The target is the antitoxin SocA-like Panacea domain-containing protein of Parapedobacter indicus.

Target sequence: MNNMYAKHKVENAILYLAERIQRLSMSKATKLLYLADEHAVRKTGAPILWLSYRVDVNGPLTVETFPTQLLRSPIKAFIDDEFSDCEINILQDIVDHYGRYTDKELVEILSREDTLWNRTKKTPGALIDFTQLLDTDYKKAAFEMAYEFQISRISLGDEEK

Starting binder sequence: EEDEEDEGEDEEEEEEEEEEAFEVLENFIEILAARSRTNPELFRRALKMAKKALEAFEEFLEQ

The two are predicted to dock like this:
């Protein structure tokens, strides 16, 4: 069964955050990943990571799980070969704007901002649908093409090894 | 030659939409390049998708 996300890209996004944010918990990291994906969809039409997020009372949660070892043992450095410059800039913007907040403070901020999570929090357990942010035909086209490319990348990576 | 418009909001809105469309196109091309760099078969796929993205952008400008 194919996953939409590329494990290595997501792990590198987590490493990016962990190298720049002290005492990063996985709970905080996944909220920051959500914010990065939402910002990317608003700006470019496509998410960076293709993770699934569900609505929870304490903010968006990833459906996928990640080893906490990524936060405590950064043996490998961030590798940017799967990221566009725009994606890296978005990650850095998220670090700059939100990196200093605690996990609890992030929930409070998300509740005040016009985020897709804030719009959908009336339906706990629902999956966040980033396509609701696609407000032009070219962003809808960009999302569809990026989705098709993401599937092709994952399938080819599995076979090529 | 461009004059001031009574409805600068409409003209400014069109310029913002075109700039946004260009940024979307630029980022998508960068994503294709970044993600195809390590896999030659993805590179060929990325070229096809880049052509589609350019066509979508041109169609937007014609509207």
């Amino acid at each position: 069964m194919n996953n939409m996300y590329a494990k290595h890209k997501v792990e590198n996004a987590i490493l990016y955050l962990a190298e720049r944010i002290q005492r990063l918990s996985m709970s905080k990291a996944t909220k920051l990943l959500y914010l990065a994906d939402e910002h990317a969809v608003r700006k470019t039409g496509a998410p960076i990571l293709w993770l699934s997020y569900r609505v929870d009372v304490n903010g968006p949660l990833t459906v996928e799980t990640f080893p906490t070892q990524l936060l405590r043992s950064p043996i490998k450095a961030f590798i940017d070969d799967e990221f566009s410059d725009c994606e890296i800039n978005i990650l850095q913007d998220i670090v700059d704007h939100y990196g200093r907040y605690t996990d609890k403070e992030l929930v409070e901020i998300l509740s005040r901002e016009d985020t897709l999570w804030n719009r959908t929090k009336k339906t706990p357990g629902a999956l966040i649908d980033f396509t609701q942010l696609l407000d032009t035909d070219y962003k809808k086209a960009a999302f569809e093409m990026a989705y098709e490319f993401q599937i092709s990348r994952i399938s080819l990576g599995d076979e090529e090894k | 030659e461009e004059d001031e418009e009574d409805e600068g909001e409409d003209e400014e809105e069109e310029e913002e939409e075109e700039e946004e469309a260009f940024e979307v196109l630029e980022n998508f091309i960068e994503i294709l390049a970044a993600r195809s760099r390590t896999n030659p078969e993805l590179f060929r796929r990325a070229l096809k998708m880049a052509k589609k993205a350019l066509e979508a952008f041109e169609e937007f400008l014609e509207q």

Every structure and every effect on binding described here is a computed prediction rather than a measurement.

Do E20Y, F28L and R35W, all in the binder's first helix, hurt its predicted binding? Yes, together they hurt it. Neither the starting design nor the variant has a reliable position on the target, so contacts cannot explain why. The starting design remains the parent, the best design so far, on which the next trial builds.

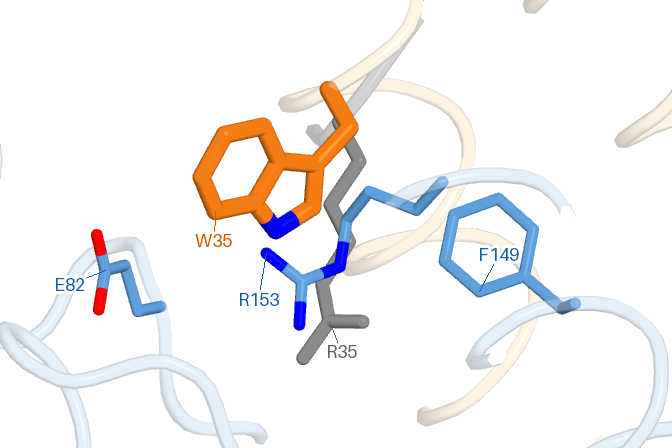
R35W near target E82, F149 and R153, with the old binder laid onto the new pose; in close-ups the old side chain is gray, the new one orange and target residues blue. These views use one predicted model apiece and draw its polar contacts as dashes; some don't hold up in repeat predictions, and the text doesn't count them.

With V24D, R35D and S36F in the first helix, is the binder predicted to become less sticky toward the target? Yes, less sticky. The two new acids and the aromatic ring leave its placement uncertain, and none can be blamed individually. All are dropped.

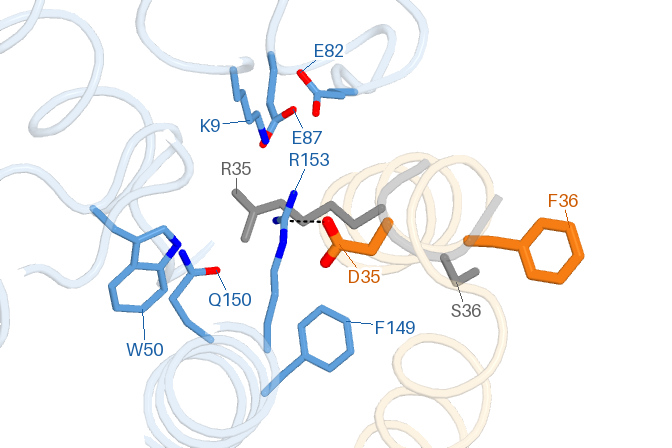
R35D and S36F, with target residues including K9, E87, F149 and R153.

A46L and K52Y, in the second helix, would impair predicted recognition of the target. True? True, it would be impaired. Both add hydrophobic bulk, but there is still no dependable interface to interpret, and the parent stands.

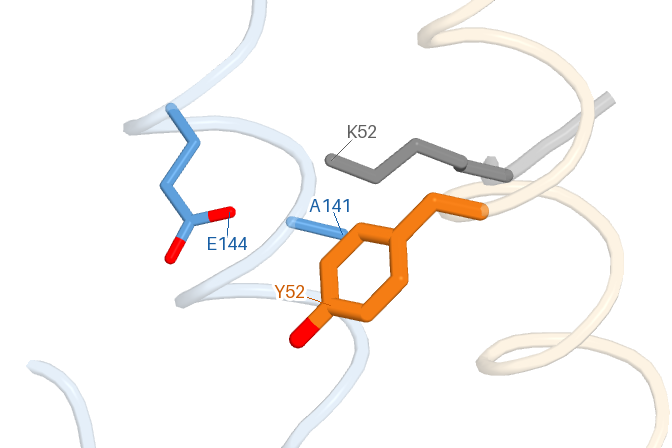
K52Y near target A141 and E144, with the old binder laid onto the new pose.

Do E30K and A34F in the first helix, with A46I in the second, hurt predicted binding? Yes, they do. A charge reversal and two enlarged side chains leave the binder as unsettled as before, and they are discarded.

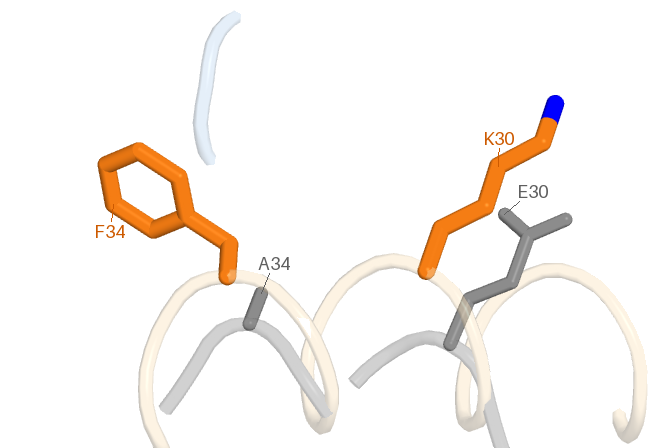
A34F and E30K, with the old binder laid onto the new pose and no target residue close enough to draw.

With E17F in the first helix, does the modelled binder become less sticky? No, it becomes stickier. It now takes up a defined position, with F17 packed against target Y138. A phenyl ring offers that tyrosine a broad nonpolar surface that glutamate lacks, which probably helps anchor the helix. This variant becomes the parent.

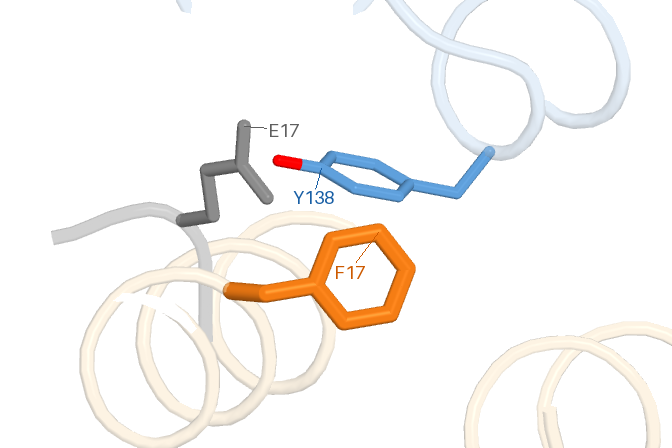
E17F beside target Y138.

R35E in the first helix and F60Y in the second would impair predicted recognition. True? Not true; it would improve. R35 packs on target F149 and hydrogen-bonds to Q150, but lies near the like charge of K9. E35 instead forms salt bridges with target K9 and R153, despite the nearby acid E87. Y60 keeps the phenylalanine's contacts with target D137, Y138 and A141, while binder F57 gains one with M145. Better charge matching is a plausible explanation, though the two substitutions are not tested separately. Both are kept.

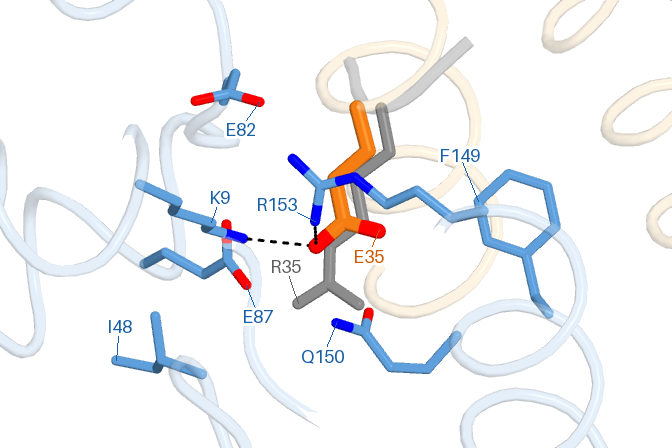
R35E, with target residues including K9, E87, Q150 and R153.

Does L42F, in the second helix, hurt predicted binding? Yes, severely. L42 nestles against target F149, R153 and L156, whereas with phenylalanine the binder has no reliable placement. The site seems to need leucine's shape as well as its hydrophobicity, and L42 stays.

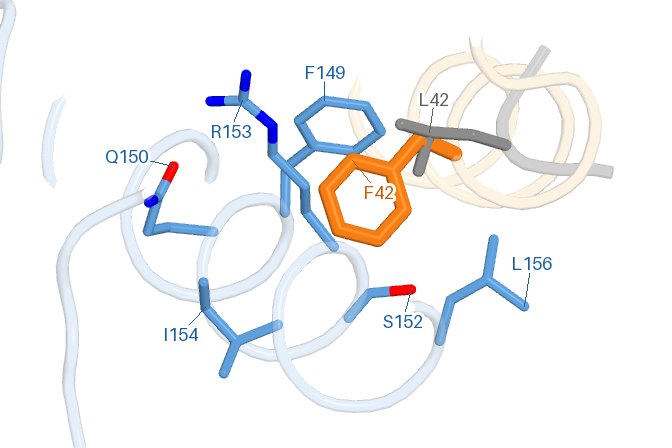
L42F among target residues including F149, R153 and L156, with the variant laid onto the earlier design's pose.

With A34G in the first helix, is the binder expected to become less sticky? Yes, far less sticky. The methyl group of A34 rests on target loop residues F83 and S84. Glycine removes it and also tends to loosen helices, either of which could explain why the pose becomes uncertain. Alanine is retained.

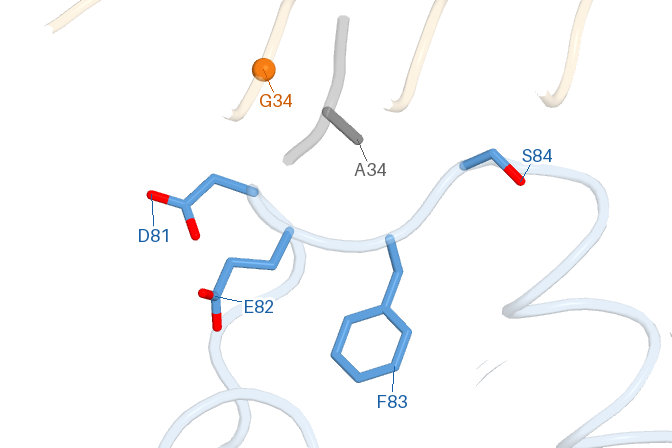
A34G beside target D81, E82, F83 and S84.

R37K, at the end of the first helix, would impair predicted recognition. True? Not true; it stays about steady. R37 hydrogen-bonds to the backbone of target D81, while K37 simply lies against that residue. Either long, positive side chain seems acceptable beside this acidic loop. With no clear gain, the parent keeps R37.

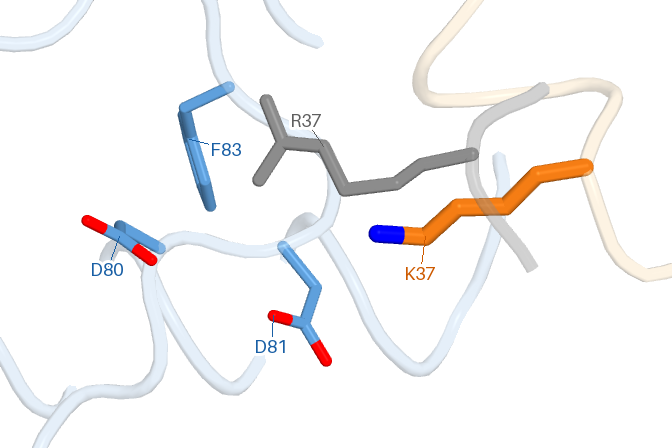
R37K near target D80, D81 and F83.

Does F28L on its own hurt predicted binding? No, it helps. In the first helix, F28 contacts target M145 and A146, and L28 adds A142. The smaller, branched side chain may sit better against these alanines. Binder E35 also gains a hydrogen bond to target Q150 but stops packing on R153, and binder A53 and F57 lose touch with M145. L28 is carried forward, showing that a substitution from a losing group, as in the first trial, can help alone in another parent.

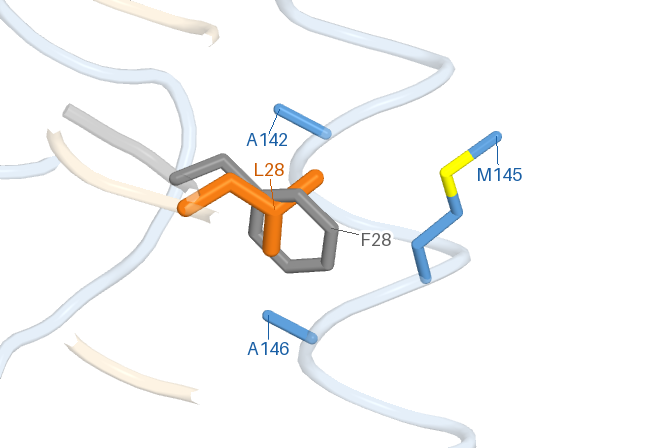
F28L against target A142, M145 and A146.

With I31P in the first helix, does the modelled binder become less sticky? Yes, much less. I31 packs against target E87, and the proline variant has no well-defined pose. Proline offers less packing surface and lacks the backbone hydrogen that a helix needs, so it probably distorts this stretch. It is rejected.

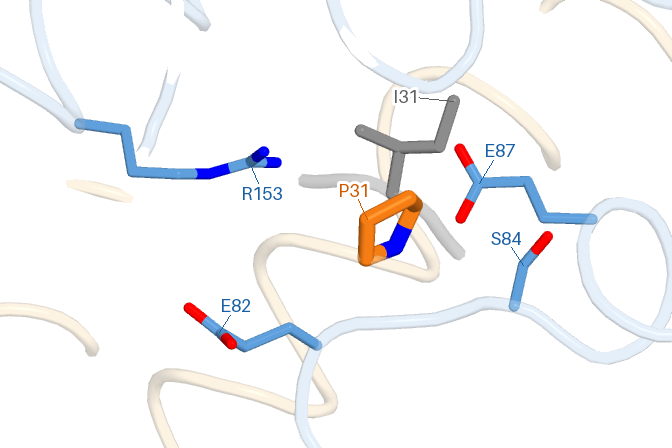
I31P near target E82, S84, E87 and R153.

E41K and K52R, both in the second helix, would impair predicted recognition. True? Not true; it is essentially unchanged. K41 lies against target L156 just as E41 does. K52 only grazes target M145, whereas R52 forms a salt bridge with E148. That new pair brings no evident net benefit, perhaps because water competes for surface charges. The parent is unchanged.

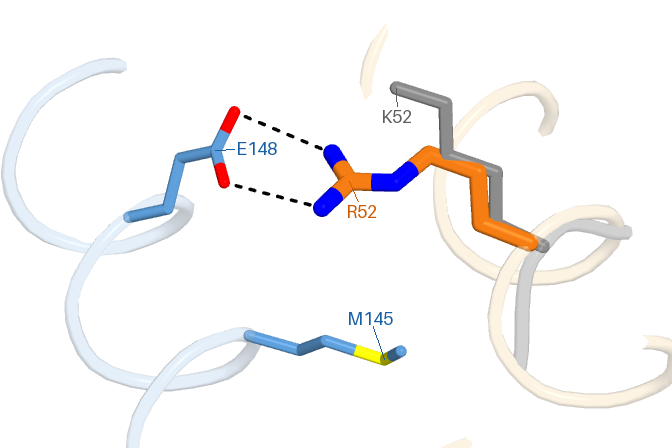
K52R near target M145 and E148.

Do E2I in the first helix and E41K and M49L in the second hurt predicted binding? No, they help. Position 2 has no lasting target contact either way, and position 41 still touches target L156. L49 keeps methionine's contacts with target M145 and E148 and adds F149. Binder R45 gains a salt bridge with target E148 and packs on S152, and binder K52 settles against M145, although binder E20 loses its hydrogen bond and packing with Y138. Leucine's fit is a plausible source of the gain, but it is not isolated. All three enter the parent.

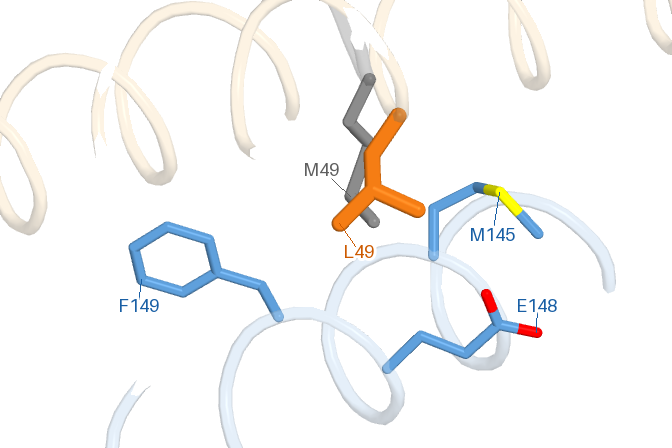
M49L against target M145, E148 and F149.

With N39S, in the loop between the binder's helices, is it predicted to become less sticky? Yes, less sticky. Both side chains only brush target E160, so the direct contact explains little. Elsewhere, binder R45 loses its salt bridge with target E148, F57 leaves A141, and E30 approaches the like charge of D85, though A53 regains M145. Asparagine may help the turn position the helices, and it stays.

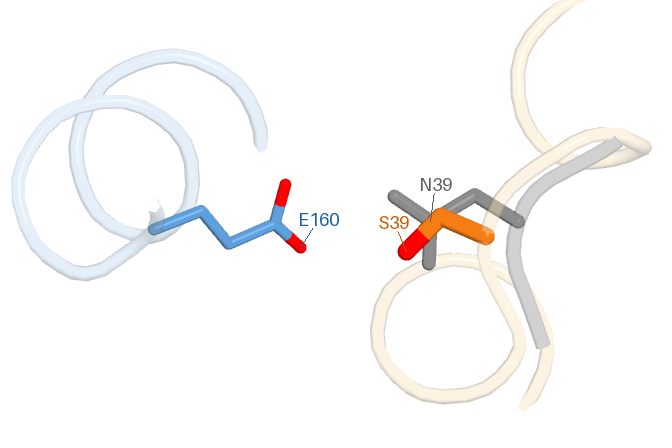
N39S near target E160.

L32Y in the first helix, with A46H and L61F in the second, would impair predicted recognition. True? True, and greatly. In the parent, L32 and A46 pack on target F149, and L61 on target Y138. With rings at all three positions, the binder cannot be placed with confidence. Crowding is a likely cause, though no single substitution can be blamed, and none is kept.

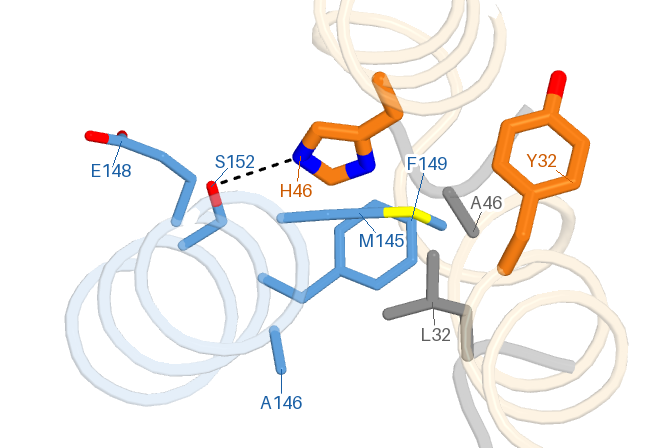
L32Y and A46H, with target residues including M145, A146 and F149.

Do E20T in the first helix and A46V and L49F in the second hurt predicted binding? Yes, badly. Threonine removes an acid that sits near target D135, which might seem useful. But A46 and L49 both touch target F149, with L49 also on M145 and E148, and enlarging them together may overfill that area. The pose becomes unreliable, and the parent stands.

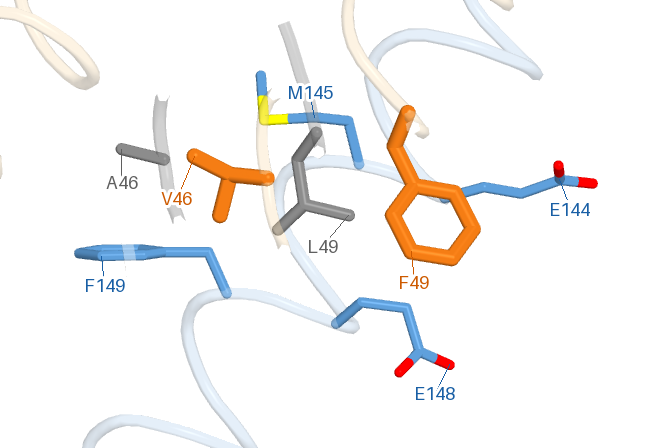
L49F and A46V near target E144, M145, E148 and F149.

With I31K, is the binder expected to become less sticky? Yes, far less sticky. Where I31 packs on target E87, K31 forms a salt bridge with it but also comes close to the positive K9. Binder E35 gains a salt bridge with target R153 yet loses its hydrogen bond to Q150, while binder K41 leaves L156 and F57 leaves A141. The new charge pairs apparently cannot make up for repulsion and lost packing. I31 is retained.

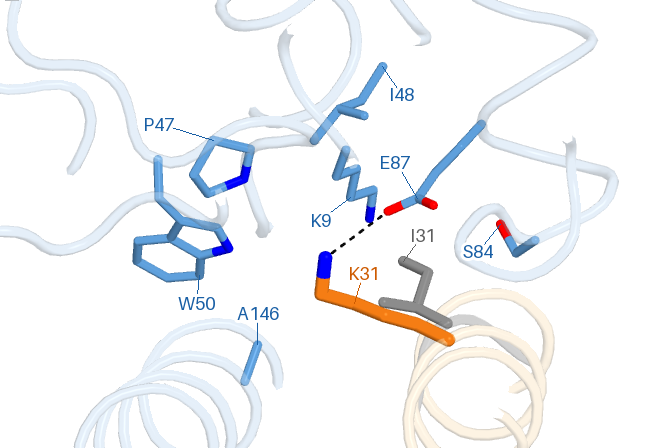
I31K, with target residues including K9, I48, W50 and E87.

A21M, in the first helix, would impair predicted recognition. True? True, it would be strongly impaired. A21 packs directly on target Y138, and with methionine the binder's placement is no longer dependable. There is probably little room beside the ring for a long side chain, so alanine stays.

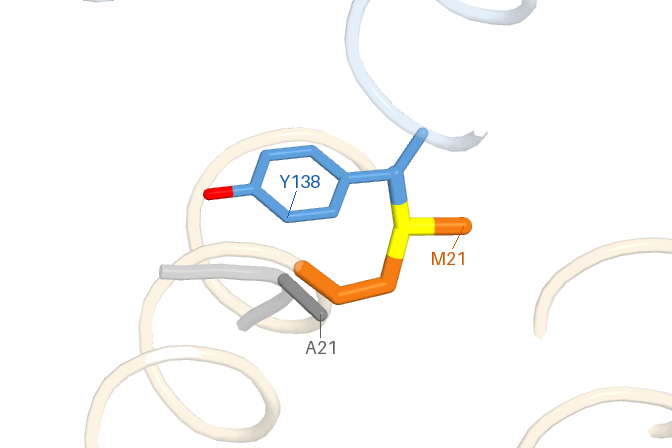
A21M beside target Y138.

Do E20S in the first helix and L42M and A56E in the second hurt predicted binding? Yes, by a wide margin. Serine removes the like charge near target D135, methionine replaces a leucine packed on target F149, S152, R153 and L156, and glutamate adds charge where A56 just grazes target A141. No reliable pose remains. The result fits the sensitivity of position 42 seen with L42F, but the other substitutions may contribute, and all are dropped.

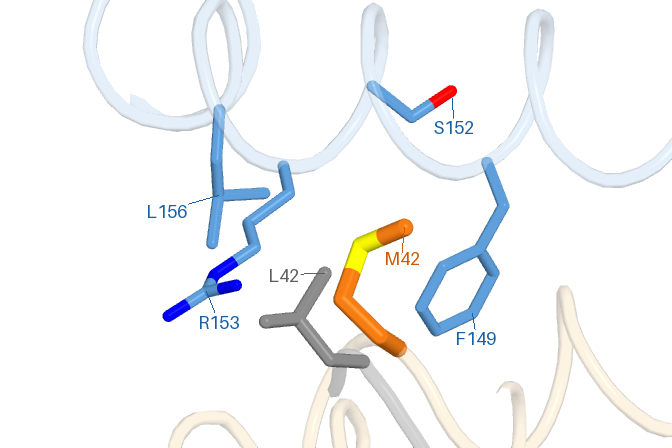
L42M among target F149, S152, R153 and L156.

The best design overall comes from the thirteenth trial and carries E2I, E17F, F28L, R35E, E41K, M49L and F60Y. Its predicted binding is far better than that of the starting design, and its modelled interface is well defined.

Final binder sequence: EIDEEDEGEDEEEEEEFEEEAFEVLENLIEILAAESRTNPKLFRRALKLAKKALEAFEEYLEQ

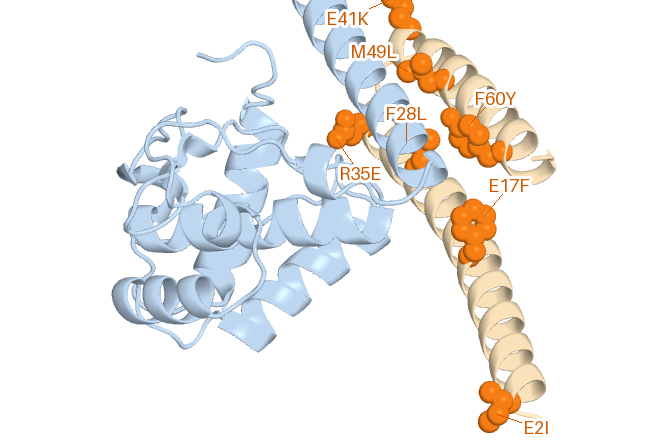
The final complex, with the target pale blue, the binder pale orange and side chains that differ from the start shown as orange spheres.

The predictions favor a binder whose two helices fit closely around the target's Y138 and F149. Target Y138 is met by binder F17, A21, V24, F57, Y60 and L61, with the clearest support for a ring at 17 and a small side chain at 21. Target A142, M145 and A146 suit leucine at binder position 28 better than phenylalanine. Around target F149, the favored design has leucines at 32, 42 and 49 and alanine at 46; every trial that enlarges 46 fares worse, though always alongside other substitutions.

On the polar side, the predictions favor an acid at binder position 35, facing target K9 and Q150, and the best design also pairs binder R45 with target E148. Binder I31 against target E87, A34 against the loop around target F83, and N39 in the binder's turn are all worth preserving. Position 37 accepts arginine or lysine, and positions 41 and 52 appear tolerant of the charged replacements tried.

The predictions argue against extra bulk at binder positions 21 and 42, proline or glycine in the contacting part of the first helix, and lysine at 31, where a new salt bridge comes with a neighboring like charge and lost packing.